# Side-chain edits in a nanobody against a DUF4440 protein

A phenylalanine on one of the target's strands lay amid the modelled binding site, between a proline-containing loop and a helix bearing glutamates. The target was a DUF4440 domain-containing protein from Alphaproteobacteria, and the binder was a nanobody of 122 residues.

Target sequence: MDDDRVWNFETGLWKASEERYHERVDPECIMALSHAPYLFQGEAAVEAVTGTPEWDEVSFSNRSISRPQEGLIVVGYEVDAHKGDTRFRAACTSVYRRIEHEEWTVVQHAQIARDMADAG

Starting nanobody: EVQLVESGGRLVRTGGSLRLSCAASGFTFRIIAMGWFRQAPGKEREVVAAIDSRHGTTMHADSVKGRFTISRDNAKNTVYLQMNSLKPEDTAVYYCAAMIGADSGGGAYDYWGQGTQVTVSS

Folding the sequences together gives this model.
């Protein structure tokens, strides 16, 4: 999967409909988020990250891609997301695993919220 | 809209036990996690324990680990906080809170109960 397709896939995690997330997120996916209980798995993880409805606008910066072995892709980035009056900023990672030719699934996602200015 | 009602807060002696309950109603199918938080006079609100609604993954704050246990009953849409070996420093208003996927930006808690007072006497 080339770099442009990777970033389109990651954008989809933030802006896609709930149905498309369940198609692309592994049922054993583990996510680490900034609020207790911090660790989420499967459907709970997807719902905690994406919300319903989806984000209105999402941008990525400081993007990195690593391909440590065949069938594994690791991404790192900073996200700036807006939904109505709500703004969310975080440093993020995701891991993709290939399940078939040209078919990939998310198996890990992590967020470190960048709300230090709001937290004081 | 989700509504949360805490119950069970009271005065107990040091070393005692207490069980708090939080019943959820409304659009409860959208709840992805519930937590117990507390606020002592002059202090900021802090997380005590949380549990996800899908897999039952729990977290307990270090200050209560081994003494407090969060649990849930999905059939009743209720979470519990079992509080053992209570200390005077556990004195606080305890709040139940819920995380709803639709309101989440990184899994925030947007729905809160009115709180229940726990007082631990020496």
């Amino acid at each position: 999967m080339d770099d442009d397709r990777v970033w389109n896939f990651e954008t989809g995690l933030w802006k896609a409909s709930e149905e498309r997330y369940h198609e692309r997120v592994d049922p054993e996916c583990i996510m680490a988020l900034s609020h207790a209980p911090y660790l989420f798995q499967g459907e709970a993880a997807v719902e905690a990250v994406t919300g319903t409805p989806e984000w209105d606008e999402v941008s990525f910066s400081n993007r990195s891609i690593s391909r440590p072995q065949e069938g594994l892709i690791v991404v790192g980035y900073e996200v700036d997301a807006h939904k109505g009056d709500t703004r969310f900023r975080a440093a993020c990672t995701s891991v993709y695993r290939r399940i078939e030719h040209e078919e990939w699934t998310v198996v890990q996602h992590a967020q470190i919220a960048r709300d230090m200015a709001d937290a004081g | 809209e989700v509504q949360l009602v805490e119950s069970g807060g009271r005065l107990v002696r040091t070393g005692g036990s207490l069980r708090l309950s939080c019943a959820a109603s409304g659009f409860t199918f959208r709840i992805i996690a519930m937590g117990w938080f507390r606020q002592a006079p002059g202090k900021e609100r802090e997380v005590v324990a949380a549990i996800d609604s899908r897999h039952g993954t729990t977290m307990h704050a270090d200050s209560v680990k081994g003494r407090f246990t969060i649990s849930r009953d999905n059939a009743k849409n209720t979470v519990y906080l079992q509080m053992n070996s209570l200390k005077p420093e556990d004195t606080a208003v305890y709040y139940c809170a819920a995380m709803i996927g639709a309101d989440s930006g990184g899994g925030a808690y947007d729905y809160w109960g009115q709180g229940t007072q726990v007082t631990v006497s020496s």

Every structure and every effect on binding came from computational prediction, and none was measured. Each trial edited the best design so far, called the baseline, and was judged against it. Residues are numbered sequentially along each chain, not by an antibody scheme, and CDR1, CDR2 and CDR3 are the nanobody's binding loops.

## Trial 1. Position 109

Predicted binding worsened with the edit of tyrosine 109 to methionine in CDR3. The tyrosine had rested against target Ala36 and hydrogen-bonded to its backbone. Methionine has neither the ring nor the hydroxyl, which may explain the loss, although the variant could not be placed reliably on the target. The starting design remained the baseline.

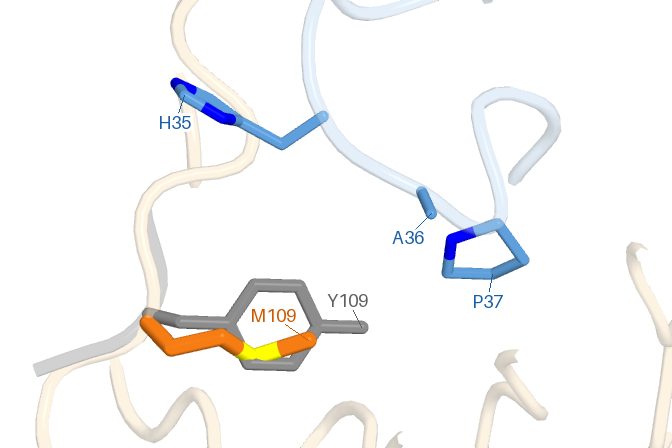
Tyrosine 109 (gray) to methionine (orange), overlaid on the earlier pose beside target His35, Ala36 and Pro37 (blue). Dashes in these pictures mark polar contacts in a single prediction; only those that persist from model to model count as bonds in the text.

## Trial 2. Position 99

The variant with methionine 99 changed to aspartate, also in CDR3, was predicted to bind worse and was set aside. The methionine had lain against target Phe40, whereas the variant gave no dependable binding geometry. A short, charged side chain is costly to remove from water and probably made a poor partner for that aromatic ring.

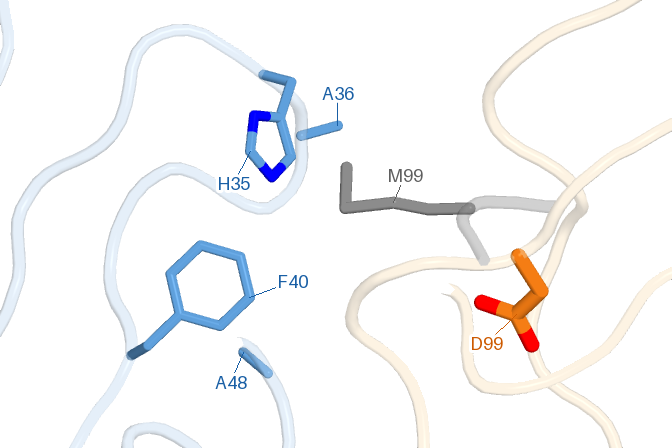
Methionine 99 to aspartate, with target His35, Ala36, Phe40 and Ala48.

## Trial 3. Position 50

With alanine 50 changed to phenylalanine in CDR2, the computed affinity trailed that of the baseline. The alanine's methyl group had fitted against Ala36 and Pro37 in a target loop. The variant's position was uncertain, but a plausible reading was that this close approach left no room for a ring. Alanine stayed.

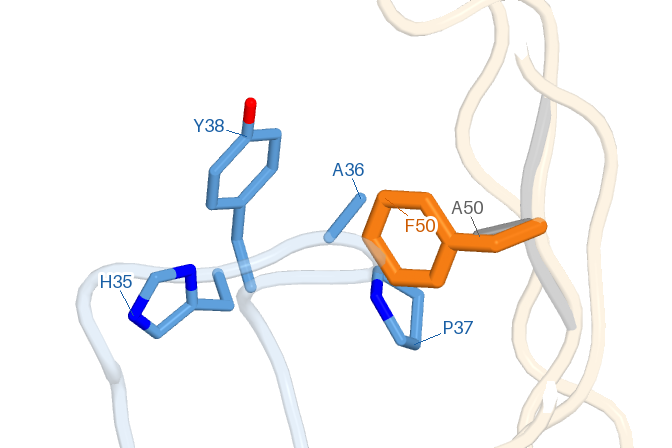
Alanine 50 to phenylalanine, overlaid on the earlier pose beside target His35 through Tyr38.

## Trial 4. Position 103

Here changing aspartate 103 to phenylalanine in CDR3 raised predicted binding. The aspartate had only grazed target Lys83. The phenylalanine settled among target Leu13, Trp14, Met31, Val49 and His109, and made a backbone hydrogen bond to Trp55. Burying a ring in this largely hydrophobic pocket probably supplied the gain.

The nanobody also shifted, bringing its Ile32 against target Phe40 and its Ala33 against target Pro37 and Phe40, while its Gly107 lost a backbone hydrogen bond with target Ala48. This variant became the baseline.

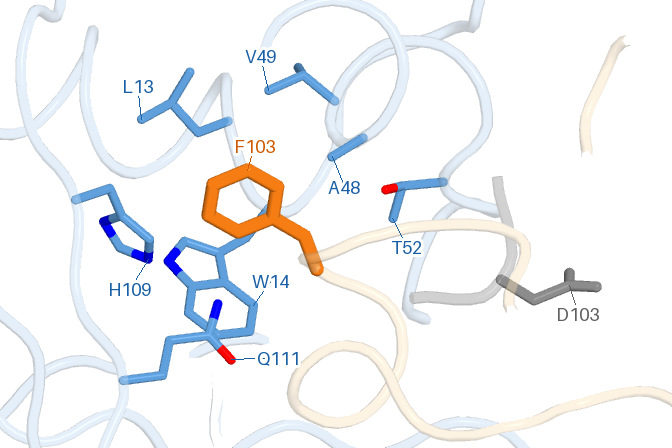
Aspartate 103 to phenylalanine, with the old binder overlaid on the new pose near target Leu13, Trp14, Val49 and His109.

## Trial 5. Positions 106 and 109

With glycine 106 changed to asparagine and tyrosine 109 to histidine, modelled binding worsened sharply. The glycine had skimmed target Phe88 and Gln111, while the tyrosine had leaned on target His35 and Ala36 and bonded to the latter's backbone. No trustworthy complex emerged. Histidine may have been too short to preserve that bond, but either edit could have done the damage, and neither was kept.

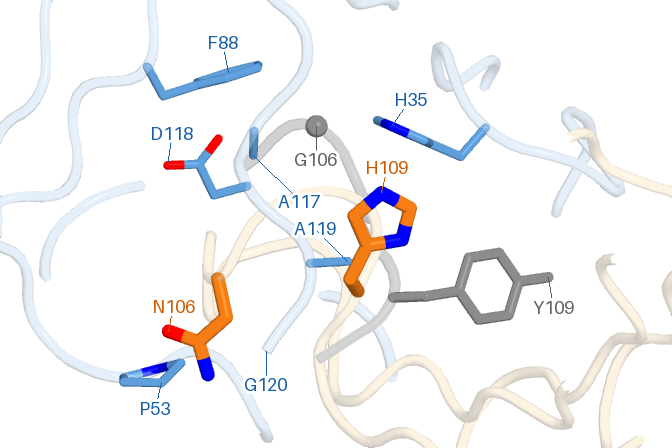
Glycine 106 to asparagine and tyrosine 109 to histidine, overlaid on the earlier pose near target His35, Pro53 and Phe88.

## Trial 6. Position 102

The variant with alanine 102 changed to valine in CDR3 was predicted to bind about as well as the baseline. Both residues touched target Leu33 and made a backbone hydrogen bond to Gln111. Valine also reached target Met31, but gave up both packing and a backbone hydrogen bond with Ala48. The gain and losses apparently cancelled, and alanine was retained.

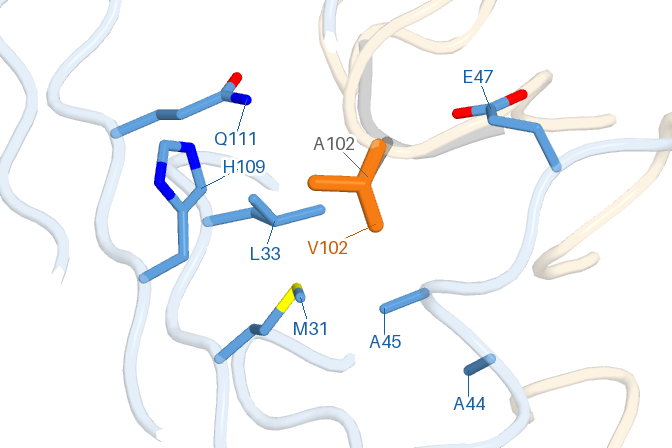
Alanine 102 to valine, with target Met31, Leu33, His109 and Gln111.

## Trial 7. Position 32

The predicted affinity conferred by changing isoleucine 32 to leucine in CDR1 exceeded that of the baseline. Leucine kept the contacts with target Phe40 and Ala48 and exchanged Glu47 for Ala44. Meanwhile, nanobody Arg30 gained packing and a salt bridge with target Glu47. Moving the side-chain branch outward may have matched leucine to the nonpolar surface while leaving the glutamate to a charged partner. The edit was carried forward.

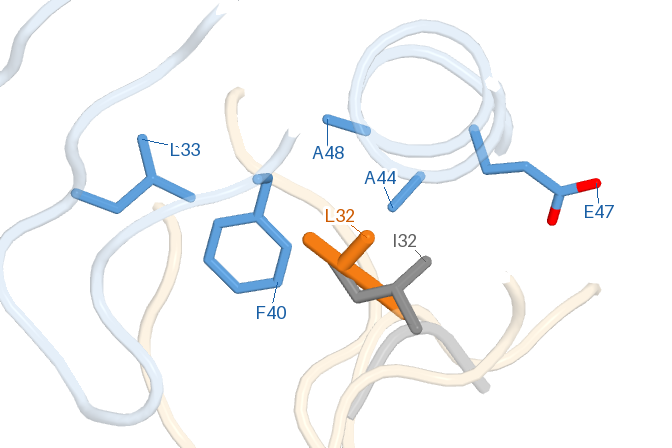
Isoleucine 32 to leucine, with target Phe40, Ala44, Glu47 and Ala48.

## Trial 8. Positions 32 and 101

Here changing leucine 32 to phenylalanine and glycine 101 to leucine greatly lowered computed binding. The ring kept the old partners at position 32 and added target Glu47. Position 101 in CDR3, formerly just brushing target Ala48, now met Gly51 and Pro53, and new backbone hydrogen bonds appeared elsewhere.

However, nanobody Ala33, Met99 and Ala102 lost their packing against target Phe40, His35 and Leu33, respectively. The added bulk may have disturbed the existing fit, though the contacts alone did not explain so large a fall. Both edits were dropped.

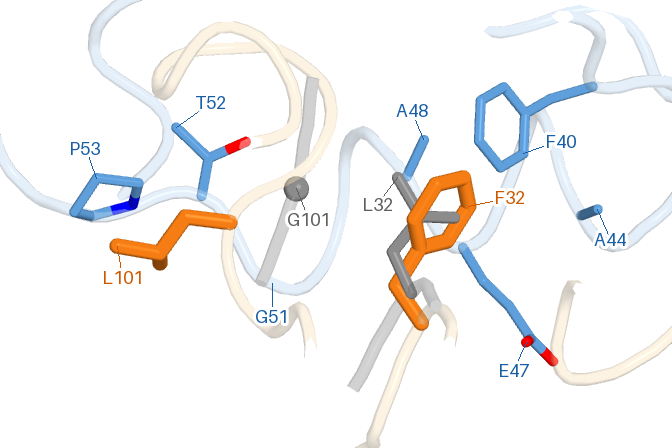
Leucine 32 to phenylalanine and glycine 101 to leucine, with target Phe40, Glu47, Gly51 and Pro53.

## Trial 9. Position 106

Predicted binding with glycine 106 changed to tyrosine worsened greatly. The glycine had lightly touched target Trp55, Phe88 and Gln111, whereas the tyrosine lay against Thr86. Nanobody Phe103 lost contact with target Met31, as did nanobody Asp52 with target Ala44. CDR3 probably needed glycine's small size or backbone freedom here, and the baseline stood.

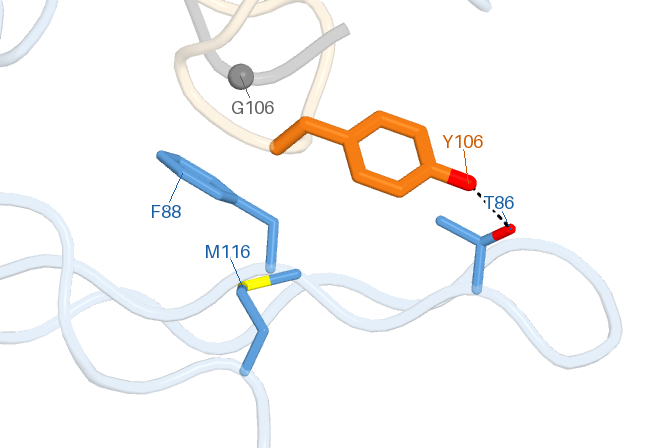
Glycine 106 to tyrosine, with the old binder overlaid on the new pose near target Thr86, Phe88 and Met116.

## Trial 10. Positions 101 and 106

The variant combining glycine 101 to isoleucine with glycine 106 to tryptophan was predicted to bind far worse. Both glycines had made only glancing contacts, yet isoleucine found no lasting partner and tryptophan merely brushed target His35. Nanobody Ala102 also lost its packing with target Leu33 and its backbone hydrogen bonds with Ala48 and Gln111. One or both large residues probably distorted the loop, and the glycines stayed.

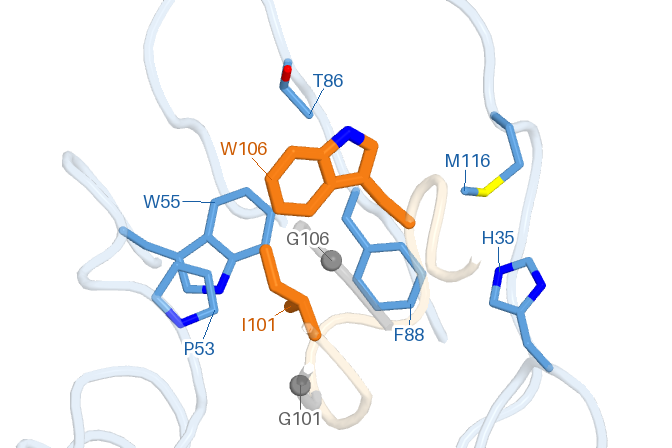
Glycine 101 to isoleucine and glycine 106 to tryptophan, with the old binder overlaid on the new pose near target His35, Trp55 and Phe88.

## Trial 11. Position 104

The expected affinity after changing serine 104 to histidine in CDR3 roughly equalled that of the baseline. Serine had skirted the target loop running from Thr50 to Trp55. Histidine pressed against Thr52 and Pro53 of that loop and hydrogen-bonded to the Pro53 backbone. These contacts may only have repaid the cost of ordering and desolvating a larger side chain. Serine was retained.

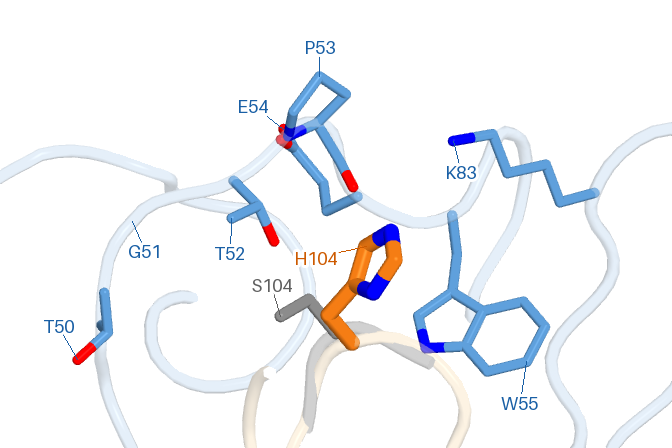
Serine 104 to histidine, with target Thr50 through Trp55 and Lys83.

## Trial 12. Positions 50 and 57

Here changing alanine 50 to tryptophan and threonine 57 to isoleucine, both in CDR2, lowered predicted binding steeply. Alanine had sat against target Ala36 and Pro37, while threonine had scarcely reached Pro37 and Leu39. The variant had no reliable placement and was discarded. Crowding at position 50 would agree with trial 3, although the isoleucine's share was unknown.

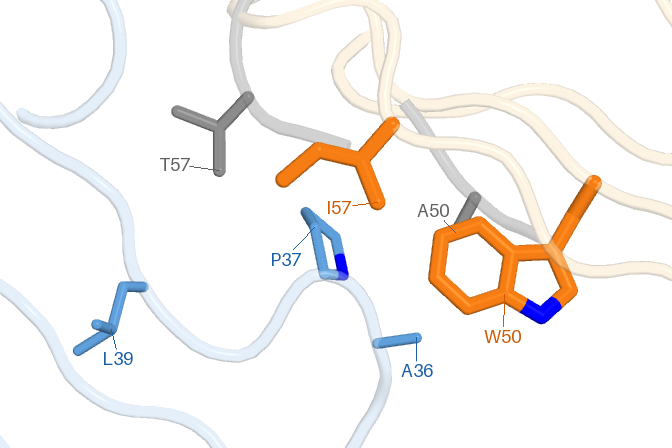
Alanine 50 to tryptophan and threonine 57 to isoleucine, with target Ala36, Pro37 and Leu39.

## Trial 13. Positions 105 and 108

With glycine 105 changed to tyrosine and alanine 108 to phenylalanine in CDR3, modelled binding worsened. Tyrosine, like the glycine before it, hardly engaged target Trp55. Phenylalanine turned a faint contact with target His35 into packing against His35 and Phe88, while nanobody Asp52 parted from target Ala44. These mixed changes offered no clear explanation, and neither edit was kept.

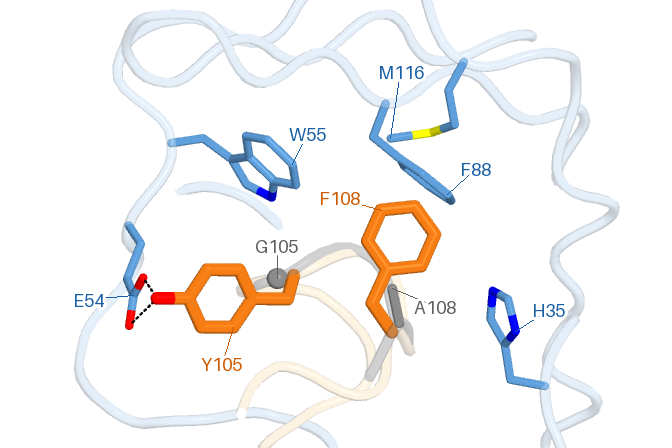
Glycine 105 to tyrosine and alanine 108 to phenylalanine, with target His35, Glu54, Trp55 and Phe88.

## Trial 14. Position 109

For the tyrosine 109 to arginine variant, the predicted interface was far weaker. Tyrosine had covered target His35 and Ala36 and bonded to the Ala36 backbone, whereas arginine yielded no credible arrangement. Since arginine can also donate hydrogen bonds, the result suggested that the site favored a donor held in place by a rigid, uncharged ring. Tyrosine stayed.

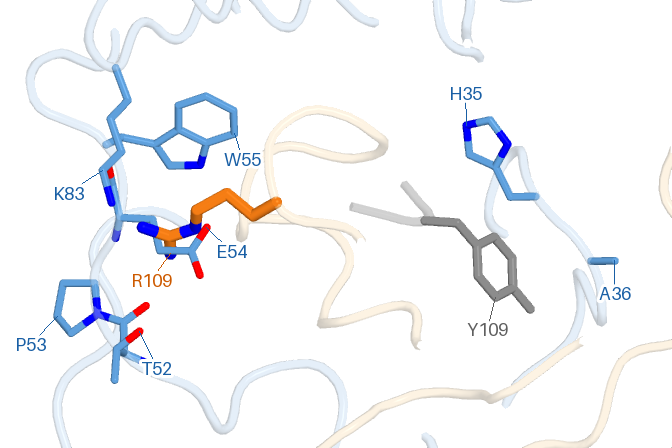
Tyrosine 109 to arginine, overlaid on the earlier pose with target His35, Ala36 and Thr52 through Trp55.

## Trial 15. Position 103

The computed affinity after changing phenylalanine 103 to leucine fell short of the baseline's. Leucine still touched target Leu13, Trp14 and Val49 and kept the backbone bond to Trp55, but no longer reached Met31 or His109. Nanobody Asp52 and His55 also lost packing, and nanobody Ala102 lost its bond to target Gln111. The smaller side chain apparently underfilled the pocket, and phenylalanine was retained.

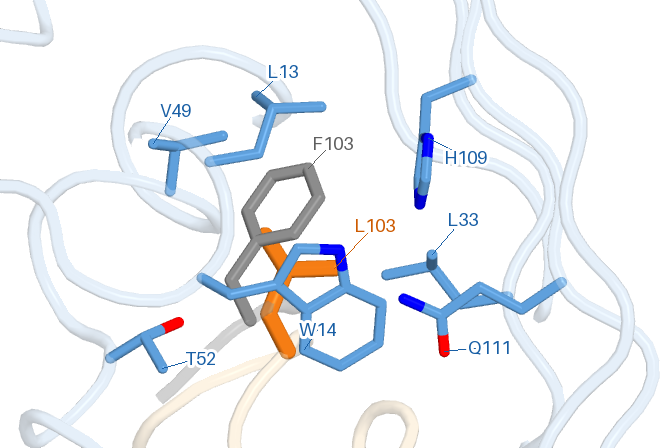
Phenylalanine 103 to leucine, with target Leu13, Trp14, Val49 and His109.

## Trial 16. Positions 54 and 55

Here changing arginine 54 to phenylalanine and histidine 55 to glutamate in CDR2 raised predicted binding. Phenylalanine lay along target Glu43, Ala44 and Glu47 as arginine had, though without the salt bridges to the glutamates. Position 55 moved from target Gln41 to Gly42 and gained a hydrogen bond to the Glu43 backbone, despite the nearby like charge.

Exposed salt bridges often contribute little, and backbone amides at the start of a helix suit a carboxylate, which may explain the net gain. Neither edit could be credited alone, and both entered the baseline.

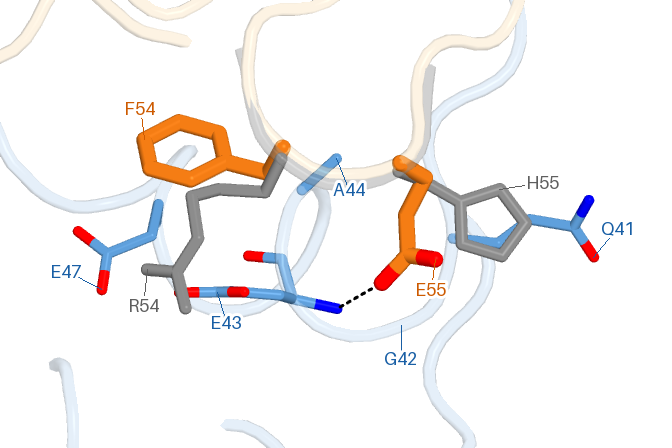
Arginine 54 to phenylalanine and histidine 55 to glutamate, with target Gln41 through Ala44 and Glu47.

## Trial 17. Position 55

Predicted binding with glutamate 55 changed to glycine worsened. The packing against target Gly42 and the bond to the Glu43 backbone disappeared, and glycine made no stable contact in their place. The glutamate's interactions therefore seemed to outweigh its charge repulsion, although glycine may also have loosened the loop. Glutamate stayed.

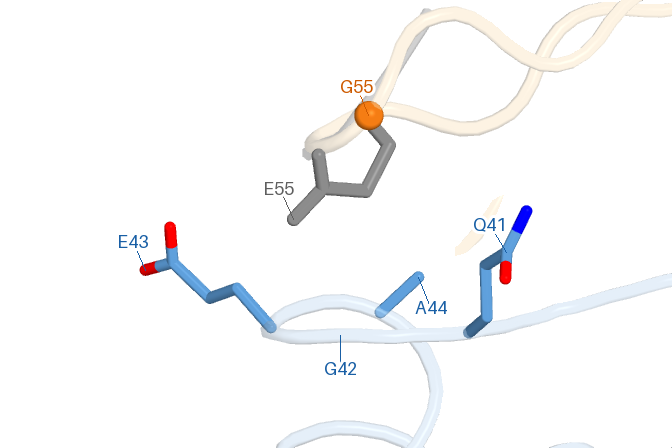
Glutamate 55 to glycine, with target Gln41, Gly42, Glu43 and Ala44.

## The best design and what the target favored

The best design came from trial 16. It carried isoleucine 32 to leucine, arginine 54 to phenylalanine, histidine 55 to glutamate and aspartate 103 to phenylalanine. Its interface was modelled with confidence, and its predicted binding was far better than that of the start.

Final nanobody: EVQLVESGGRLVRTGGSLRLSCAASGFTFRILAMGWFRQAPGKEREVVAAIDSFEGTTMHADSVKGRFTISRDNAKNTVYLQMNSLKPEDTAVYYCAAMIGAFSGGGAYDYWGQGTQVTVSS

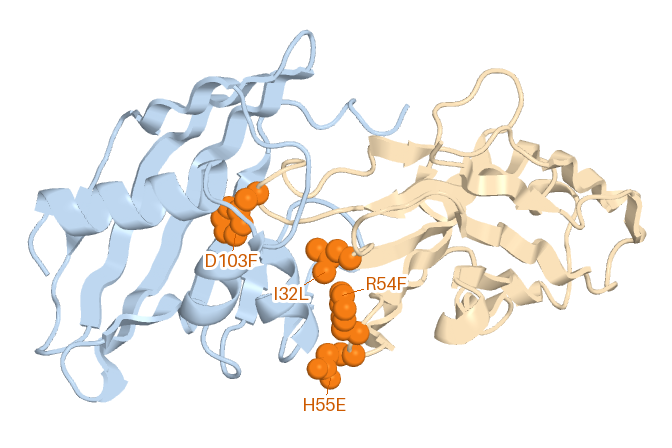
The whole final complex, with the target pale blue, the nanobody pale orange and the side chains that differ from the start as orange spheres.

The predictions favored a binder with an aromatic ring at position 103, filling the target pocket around Trp14, and with nonpolar side chains against target Phe40: leucine at 32 and methionine at 99. At the target's Ala36 loop, they preferred a small alanine at 50 and the ring and hydroxyl of tyrosine at 109. Along the acidic helix, they favored phenylalanine at 54 paired with a hydrogen-bonding glutamate at 55, while nanobody Arg30 bridged to target Glu47.

The same predictions argued against a negative charge at binder positions 99 and 103, bulk at 50, and replacing glycine at 106. Glycine at 101 also seemed worth keeping, though it was only edited alongside other positions. Larger side chains at 102 and 104 brought no predicted benefit, so new contacts alone were a poor guide to a better design.